Tuning a minibinder against a uridylate kinase

The target is uridylate kinase from the Patescibacteria group: MATLAYKRILLKLSGEALGNRGSGIDLAKLQAAANIIKTAKKLGVQIGIVMGGGNWWRKRDAGKRIEPVTSDYIGMLGTVLNSLALRDVLKRNGVRAVVQSFLVTAPGLAKVNIKKAVKDLSAGQVVIFAAGTGKPFVTTDTAAAQRARDIKASAIFKVGDVDGVYTADPNKNRNAKKFSELTFTEAARRRLKIFDQGAYKICQRAKIPLVVFKLSRTNLLKALRGGKVGTIIS

The starting design is a 71-residue minibinder: MKVIIIDVKDIAKLINIIPEGEEVPVLVKYDDGEYYPGTAYINDNDDDDDPNPVRFLSGEDDDDFYRQLDA

Co-folded model of the target and the binder:
């Protein structure tokens, strides 16, 4: 039986893992994500989650009519909607899960408390952090880096539709090469479009590696076992 | 070093003054009425076309922030 390479991870899920742009939640995608997380939990890994919100709202949707501050709050609330939905489907699949939020509280939606989050993670619960940092102009990538540091995660797994980090956009440049690994210093120096620059600084200082891969059952299990998948930044 | 004092409602306008590849020290007033020291930068690592790419990193999270103030 293979052993875990990471005992506790911060999983950064794009909103597109749960639904299509502008269409909210796709129940089939939501169930698929929950099934992948359920399978990973069987390995005994502790999982904190930060959700994106792009399936509900993207910054370009504001156009000229909605102020940038308001647009960021709308995006943060979209991540709350995603987090509540994921928690419920996880629970229906037998995975204990809780949601914490910086921005709003309600029954079933607690205020962020890192000490409680660490306790819940150690007890085998998935902890979902909603609403980023609660502050406009701070990305969910930065929120993921902060939460990973707070909970002392061994790694951040940033997952979605891309299969790694490339030298250039592979959709525009046929000579683009995928990195198997690189340093945070090099990723920042090259200005690679995969993770927020502020988030790189947090991860580098905290010595928390970032692993970037396309979300699938196979990829997640392989990454958790220390296999080579996508790109590792450290 | 010159610190830009700015209301959070205006932070997106810093795109016009942040040089490419650089960051500027700021003191941002958020909606709670409190001022937060940190840096503002342009997030050009975003995969989406973002019309408002200015981002804030808190001074607590930025090891270089206080070194910039002392230089």

The binder lays a strand against the target's loop around Phe137 and extends acidic side chains toward the target's Arg149, Lys201 and Arg205. All structures and outcomes here are computed predictions, with no experimental check. Each variant changes the binder and is compared with the incumbent, the best design so far.

What does D50N+F56E do? The binder's Asp50 rests on target Lys59, and its Phe56 pairs backbone to backbone with target Phe137. The variant is strongly disfavored by the calculation. No reliable pose emerges. A charge beside the target's aromatic ring may be unwelcome, though the two substitutions cannot be separated.

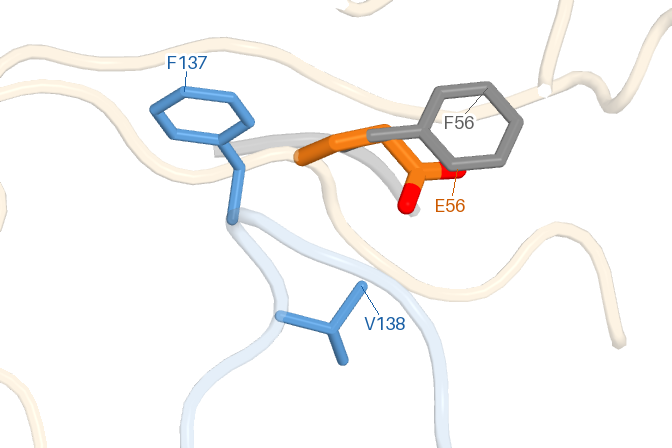
F56E beside target Phe137 and Val138, with the old side chain gray, the new one orange and target residues blue. Only one of the repeated predictions is pictured each time, with dashes for its possible hydrogen bonds; the discussion ignores those that don't recur across predictions.

How does N43Y+F56I fare? Binder Asn43 only grazes target Thr139, Asp196 and Gln197, while Phe56 makes the backbone pairing. The calculation is indifferent. Ile56 keeps that pairing, and Tyr43 lies against target Thr139, Phe195 and Asp196, hydrogen bonding to the Lys193 backbone. Hydrogen bonds lost from binder Tyr30, Asp31 and Tyr36 may offset these gains.

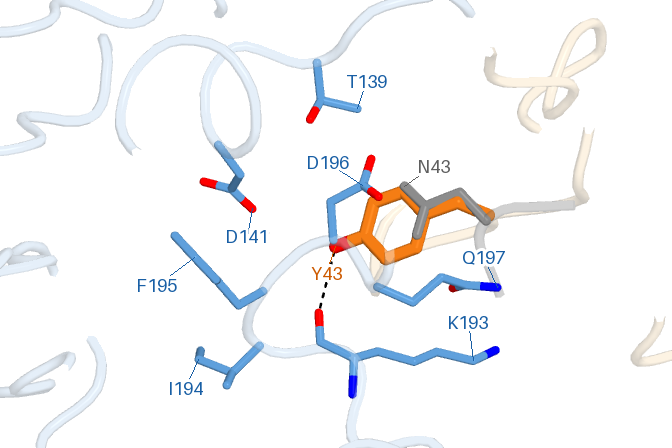
N43Y near target Thr139, Lys193, Phe195 and Asp196.

What follows from Y30R+F56Y? Binder Tyr30 covers target Lys135 and Pro136 and hydrogen bonds to the latter's backbone, next to where Phe56 meets target Phe137. This pair is heavily disfavored, and the model cannot place the binder with confidence. Arginine may suit the lysine's neighborhood poorly, but the hydroxyl added at 56 could also contribute.

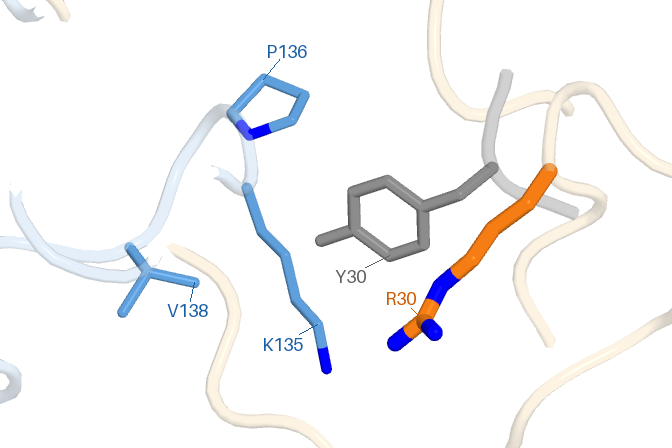
Y30R beside target Lys135, Pro136 and Val138.

What is the effect of N45S+G59A? Binder Asn45 leans on target Lys193, and Gly59 has no lasting contact. The calculation favors the variant, which becomes the incumbent. Ser45 only brushes Lys193 and Ala59 stays out of contact, but binder Ile42 and Asn43 gain hydrogen bonds to target Arg191 and Gln197, respectively. The benefit may come indirectly, from the loop settling differently.

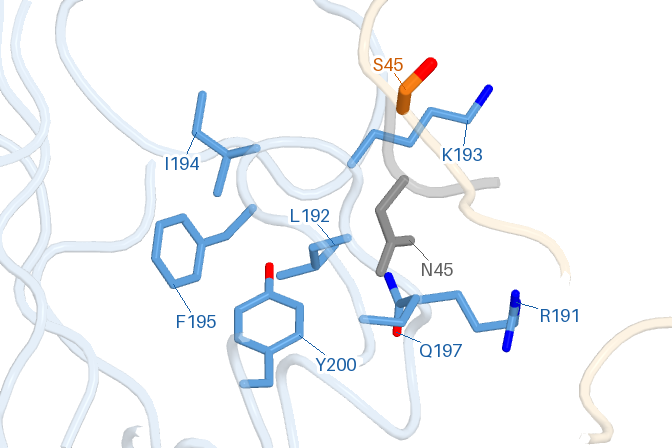
N45S near target Arg191, Lys193 and Gln197.

What about I42A+D62L? The backbone of binder Ile42 hydrogen bonds to target Arg191, and Asp62 lies at the fringe of target Lys201 and Arg205. The result is sharply disfavored, with no dependable pose. Alanine may support the binder's strand less well, and leucine removes an acid from positively charged surroundings.

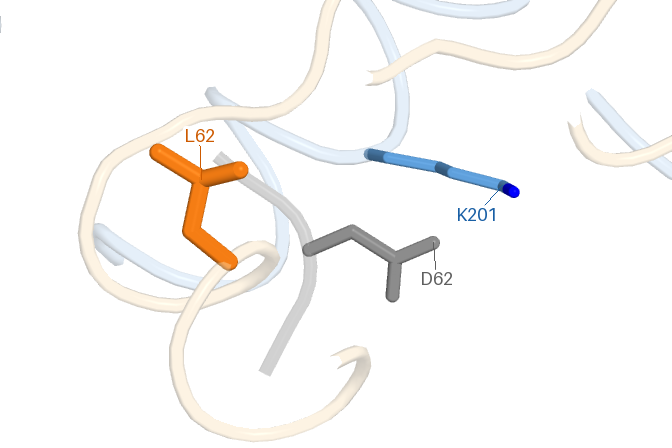
D62L near target Lys201, with the variant laid onto the earlier design's pose.

Where does R55E+F56W lead? Binder Arg55 lies against target Lys59, Phe137 and Thr139, despite sharing the lysine's charge, and Phe56 pairs with Phe137. The calculation disfavors this by a wide margin. The binding mode becomes uncertain, so any relief of charge repulsion appears insufficient when both strand residues change.

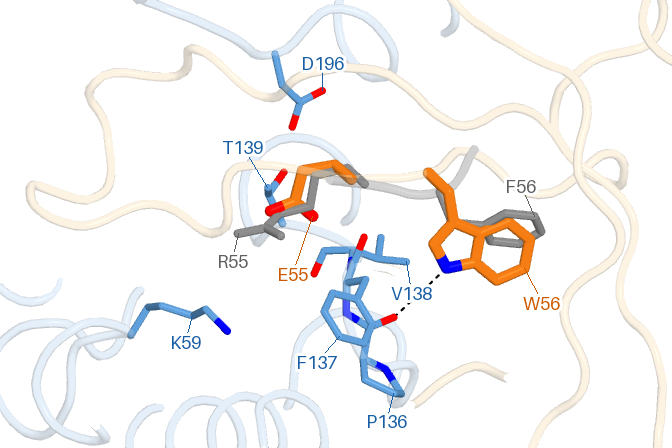
R55E+F56W near target Lys59, Phe137 and Thr139.

How is Y36H+F56N received? Binder Tyr36 sits on target Lys135, and Phe56 pairs with target Phe137. The variant is strongly disfavored and yields no trustworthy pose. Both substitutions reduce nonpolar surface, and asparagine is a poor strand former, which could loosen the pairing.

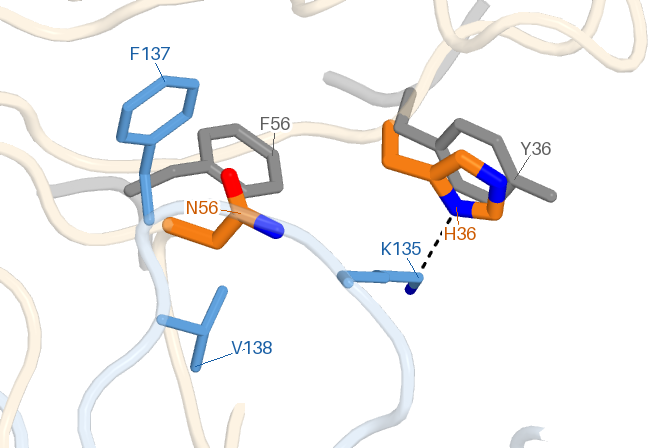
Y36H+F56N beside target Lys135, Phe137 and Val138.

What comes of I11M+Q68I? Binder Ile11 touches target Phe137, while Gln68 has no consistent partner on the target. This pair is favored by the calculation and is carried forward. Met11 still meets Phe137, Ile68 remains out of contact, and binder Asp46 now reaches target Lys193. Flexible methionine may fit the ring better, but the contacts do not settle which substitution helps.

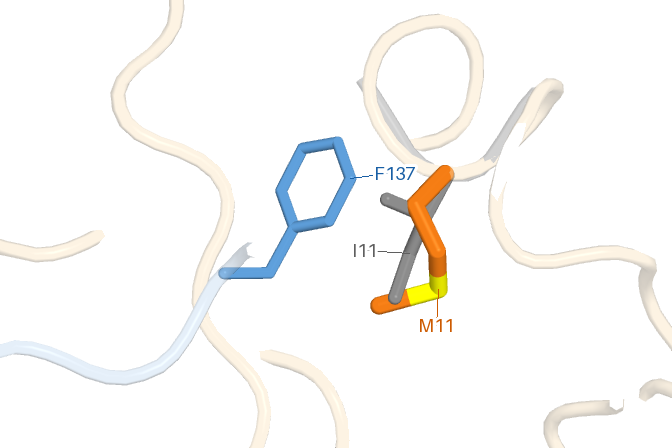
I11M beside target Phe137.

What happens with D50F+R55K? Binder Asp50 and Arg55 both touch target Lys59, and Arg55 also meets Thr139. The calculation favors the change, making it the new incumbent. Phe50 nestles against target Gly75, Met76, Thr79 and Thr140, while Lys55 lies on Phe137 and Thr139, free of the repulsion from Lys59. Binder Asp49 gains a salt bridge to target Lys12 and a hydrogen bond to the Gly53 backbone. Burying a ring in this uncharged pocket plausibly outweighs the loss of the hydrogen bonds from binder Ile42 and Asn43 to target Arg191 and Gln197, though Lys55 may share the credit.

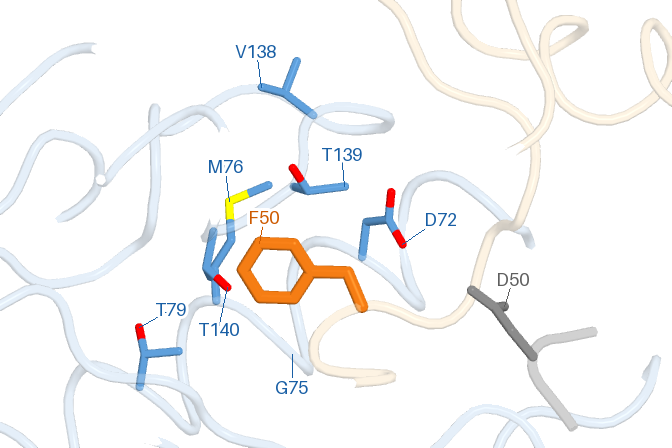
D50F near target Gly75, Met76, Thr79 and Thr140, with the old binder laid onto the new pose.

How does V8A+F50N compare? Binder Val8 contacts target Val69 and Phe137, and Phe50 occupies the Met76 pocket. The variant is disfavored. Ala8 scarcely reaches its neighbors, and Asn50 leaves the pocket to touch target Thr139 and hydrogen bond to the Val138 backbone. That polar contact probably cannot repay the nonpolar packing lost at both sites.

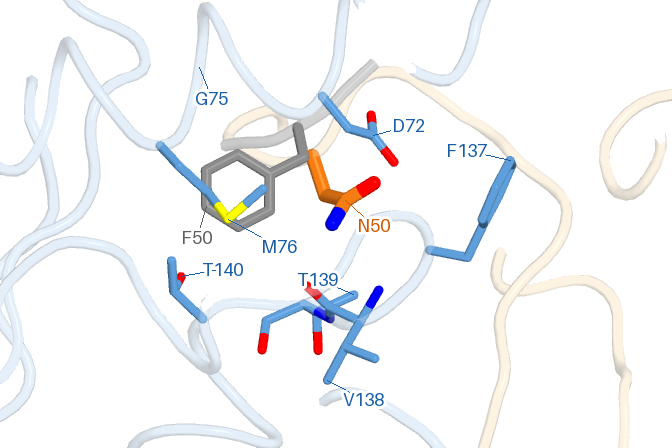
F50N near target Met76, Val138 and Thr139.

What does F56W+D63E bring? Binder Phe56 pairs with target Phe137, and Asp63 forms a salt bridge with target Arg205. The calculation disfavors it. Trp56 keeps the pairing and adds packing on Phe137, but Glu63 loses touch with the target. Binder Tyr30 also slips off target Pro136, and Asp47 loses its salt bridge to target Lys158. The larger ring may disturb its neighbors, although either substitution could be responsible.

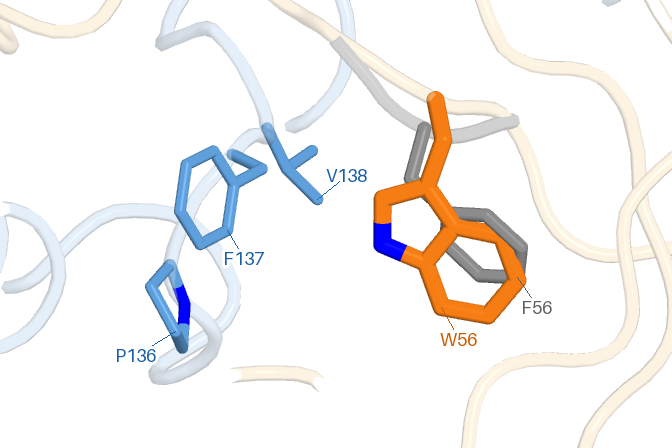
F56W beside target Pro136, Phe137 and Val138.

What results from Y36T+D49E? Binder Tyr36 rests on target Lys135, while Asp49 bridges to target Lys12, touches Gly52 and hydrogen bonds to Gly53 and Thr140. This variant is disfavored by the calculation. Thr36 hardly reaches Lys135, and Glu49 only skims Thr140. Since glutamate keeps the charge, this site seems to depend on aspartate's shorter reach, though the lost tyrosine may matter too.

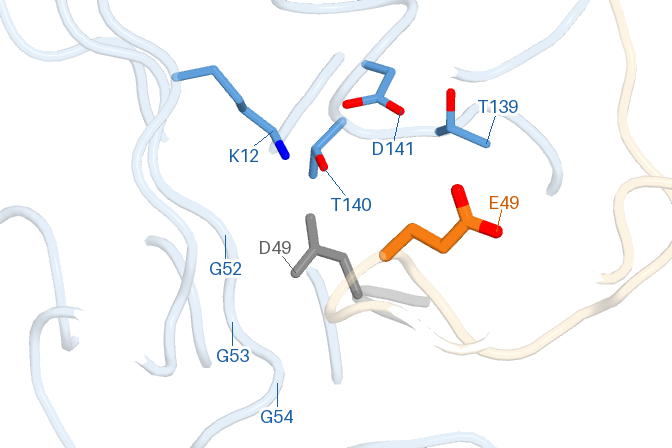
D49E near target Lys12, Gly52, Gly53 and Thr140.

How does P51G+L57N turn out? Binder Pro51 fits among target Trp57, Arg58, Lys59, Ser71 and Asp72, and Leu57 lies on target Gly198, Lys201 and Ile202. The pair is disfavored. Gly51 keeps only a glancing contact with Lys59, Asn57 retains just Gly198, and binder Asp49 and Asp62 lose their salt bridges. Both changes remove nonpolar surface, and glycine probably slackens the loop.

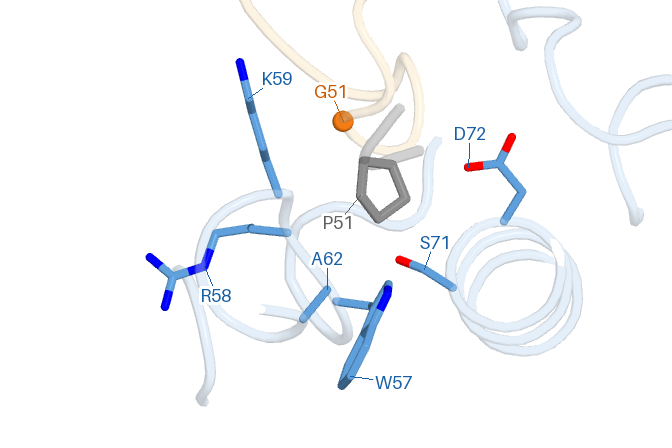
P51G near target Trp57, Arg58, Lys59, Ser71 and Asp72.

What does Y30W+D48I produce? Binder Tyr30 packs and hydrogen bonds at target Pro136, beside Lys135, while Asp48 just grazes target Arg58. The calculation strongly disfavors the variant and finds no convincing pose. Like arginine earlier, tryptophan lacks tyrosine's shape and hydroxyl, which may matter here, but a greasy residue in the acidic loop is another possible cause.

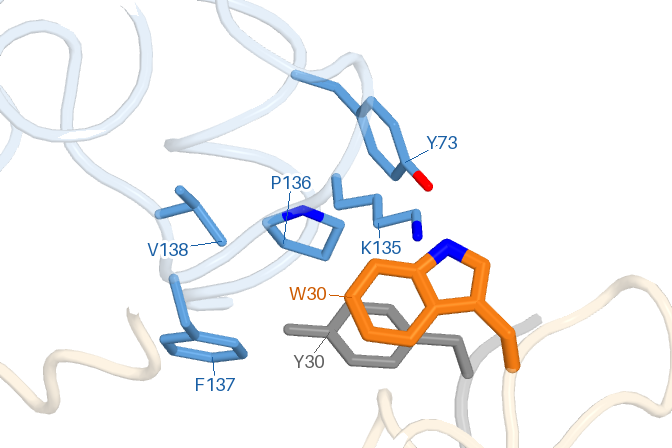
Y30W near target Tyr73, Lys135 and Pro136.

What is the outcome of G21L+F50H? Binder Gly21 is in marginal contact with target Arg191, and Phe50 sits in the Met76 pocket. The variant is heavily disfavored. The pose shifts, leaving Leu21 without a steady partner and His50 at the edge of target Lys193, and binder Ser45, Asp47 and Asp49 all lose contacts. Histidine may be too polar for the pocket, while replacing glycine could strain its own loop.

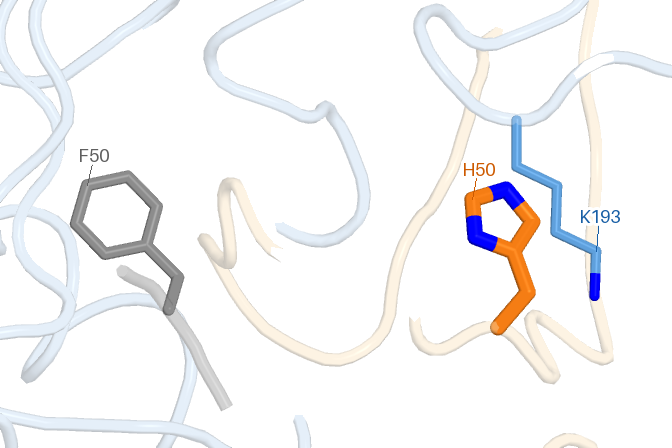
F50H near target Lys193, with the old binder laid onto the new pose.

What does the calculation make of N43D+F50Y? Binder Asn43 hydrogen bonds to target Asp196, and Phe50 contacts target Gly75, Met76, Thr79 and Thr140. It disfavors the pair. Asp43 hydrogen bonds to the target's Gln197 backbone but faces the like charge of Asp196. Tyr50 stays in the pocket, trading Thr79 for Thr139, while binder Pro51 loses some packing. Repulsion and an awkward hydroxyl are both plausible costs.

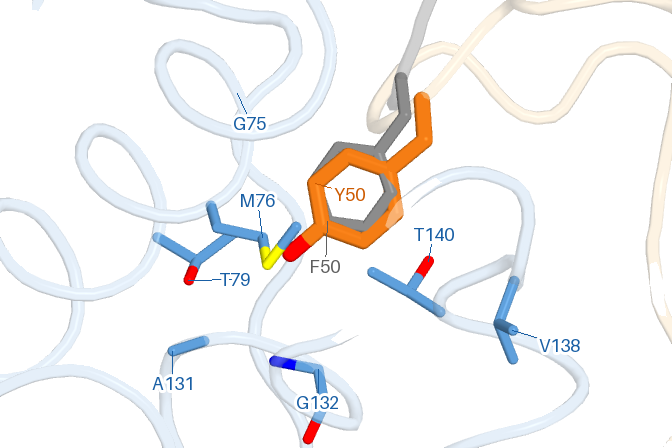
F50Y near target Gly75, Met76, Thr79 and Thr140.

What does N43S+S45N change? Binder Asn43 hydrogen bonds to target Asp196, and Ser45 now does so to the target's Lys193 backbone. The variant is neither favored nor disfavored, so the incumbent stays. Ser43 falls out of contact, while Asn45 keeps the backbone bond and adds packing on Lys193. These positions seem to accept more than one neutral polar side chain.

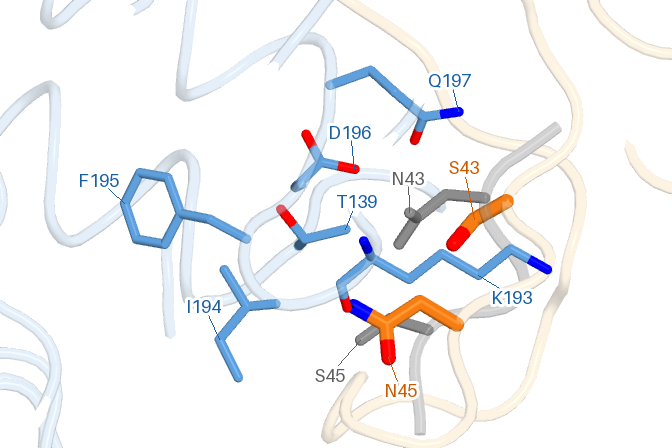
N43S+S45N near target Lys193, Asp196 and Gln197.

How does S58F+D63P perform? Binder Ser58 has no regular contact, and Asp63 touches target Arg205 and bridges to its charge. The calculation shows no real preference, and the incumbent is kept. Phe58 reaches target Lys135 and Val138, and binder Asp32 gains a salt bridge to Lys135. Pro63 touches Arg205 without one, and binder Lys55 leaves target Phe137, so gains and losses may cancel.

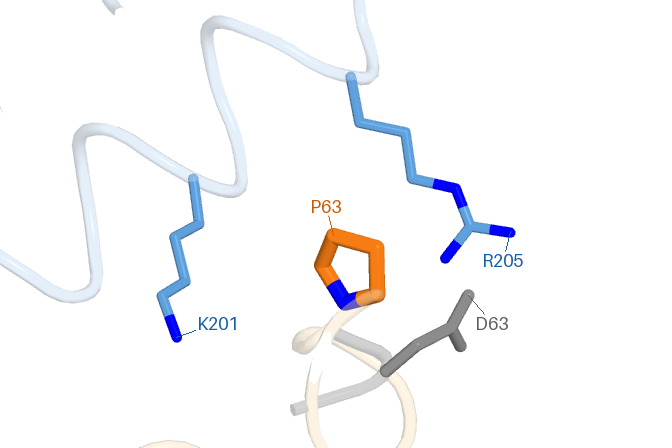
D63P near target Lys201 and Arg205.

The best design carries N45S+G59A, I11M+Q68I and D50F+R55K. It is strongly favored over the start, and its interface is predicted with confidence.

Its sequence is: MKVIIIDVKDMAKLINIIPEGEEVPVLVKYDDGEYYPGTAYINDSDDDDFPNPVKFLSAEDDDDFYRILDA

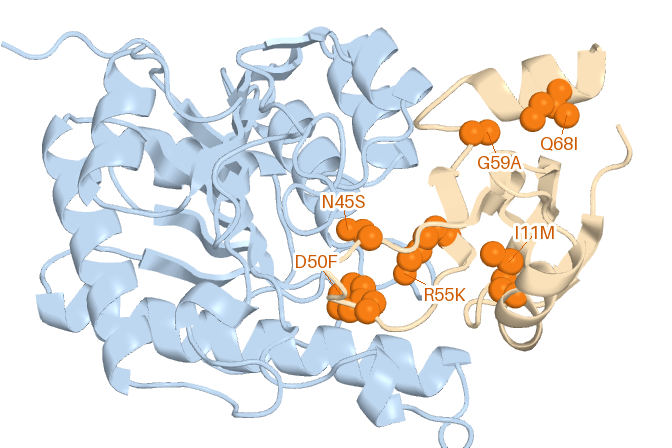
The whole final complex, with the target pale blue, the binder pale orange and side chains that differ from the start as orange spheres.

Because every variant pairs two substitutions, preferences at single positions remain inferences. The predictions favor a binder that pairs its backbone with target Phe137, using phenylalanine or isoleucine at 56, and surrounds that target ring with nonpolar groups such as Val8, Met11 and Ala12. In the binder's loop they favor a short acid at 49 for target Lys12, phenylalanine at 50 for the Met76 pocket, and proline at 51 against target Trp57, with lysine nearby at 55.

The favored design also keeps tyrosines at 30 and 36 over target Lys135 and Pro136, Tyr41 against target Asp196, and Leu57 on target Ile202. Its acids at 61 to 64 meet the target's Arg149, Lys201 and Arg205, although the salt bridge from 63 appears replaceable. Neutral polar residues suit binder positions 43 and 45.

The predictions argue against more polar residues at binder positions 50 and 56, tryptophan at 56, replacing either Tyr30 or Tyr36, lengthening Asp49, shrinking Val8, Pro51 or Leu57, and placing an acid opposite target Asp196.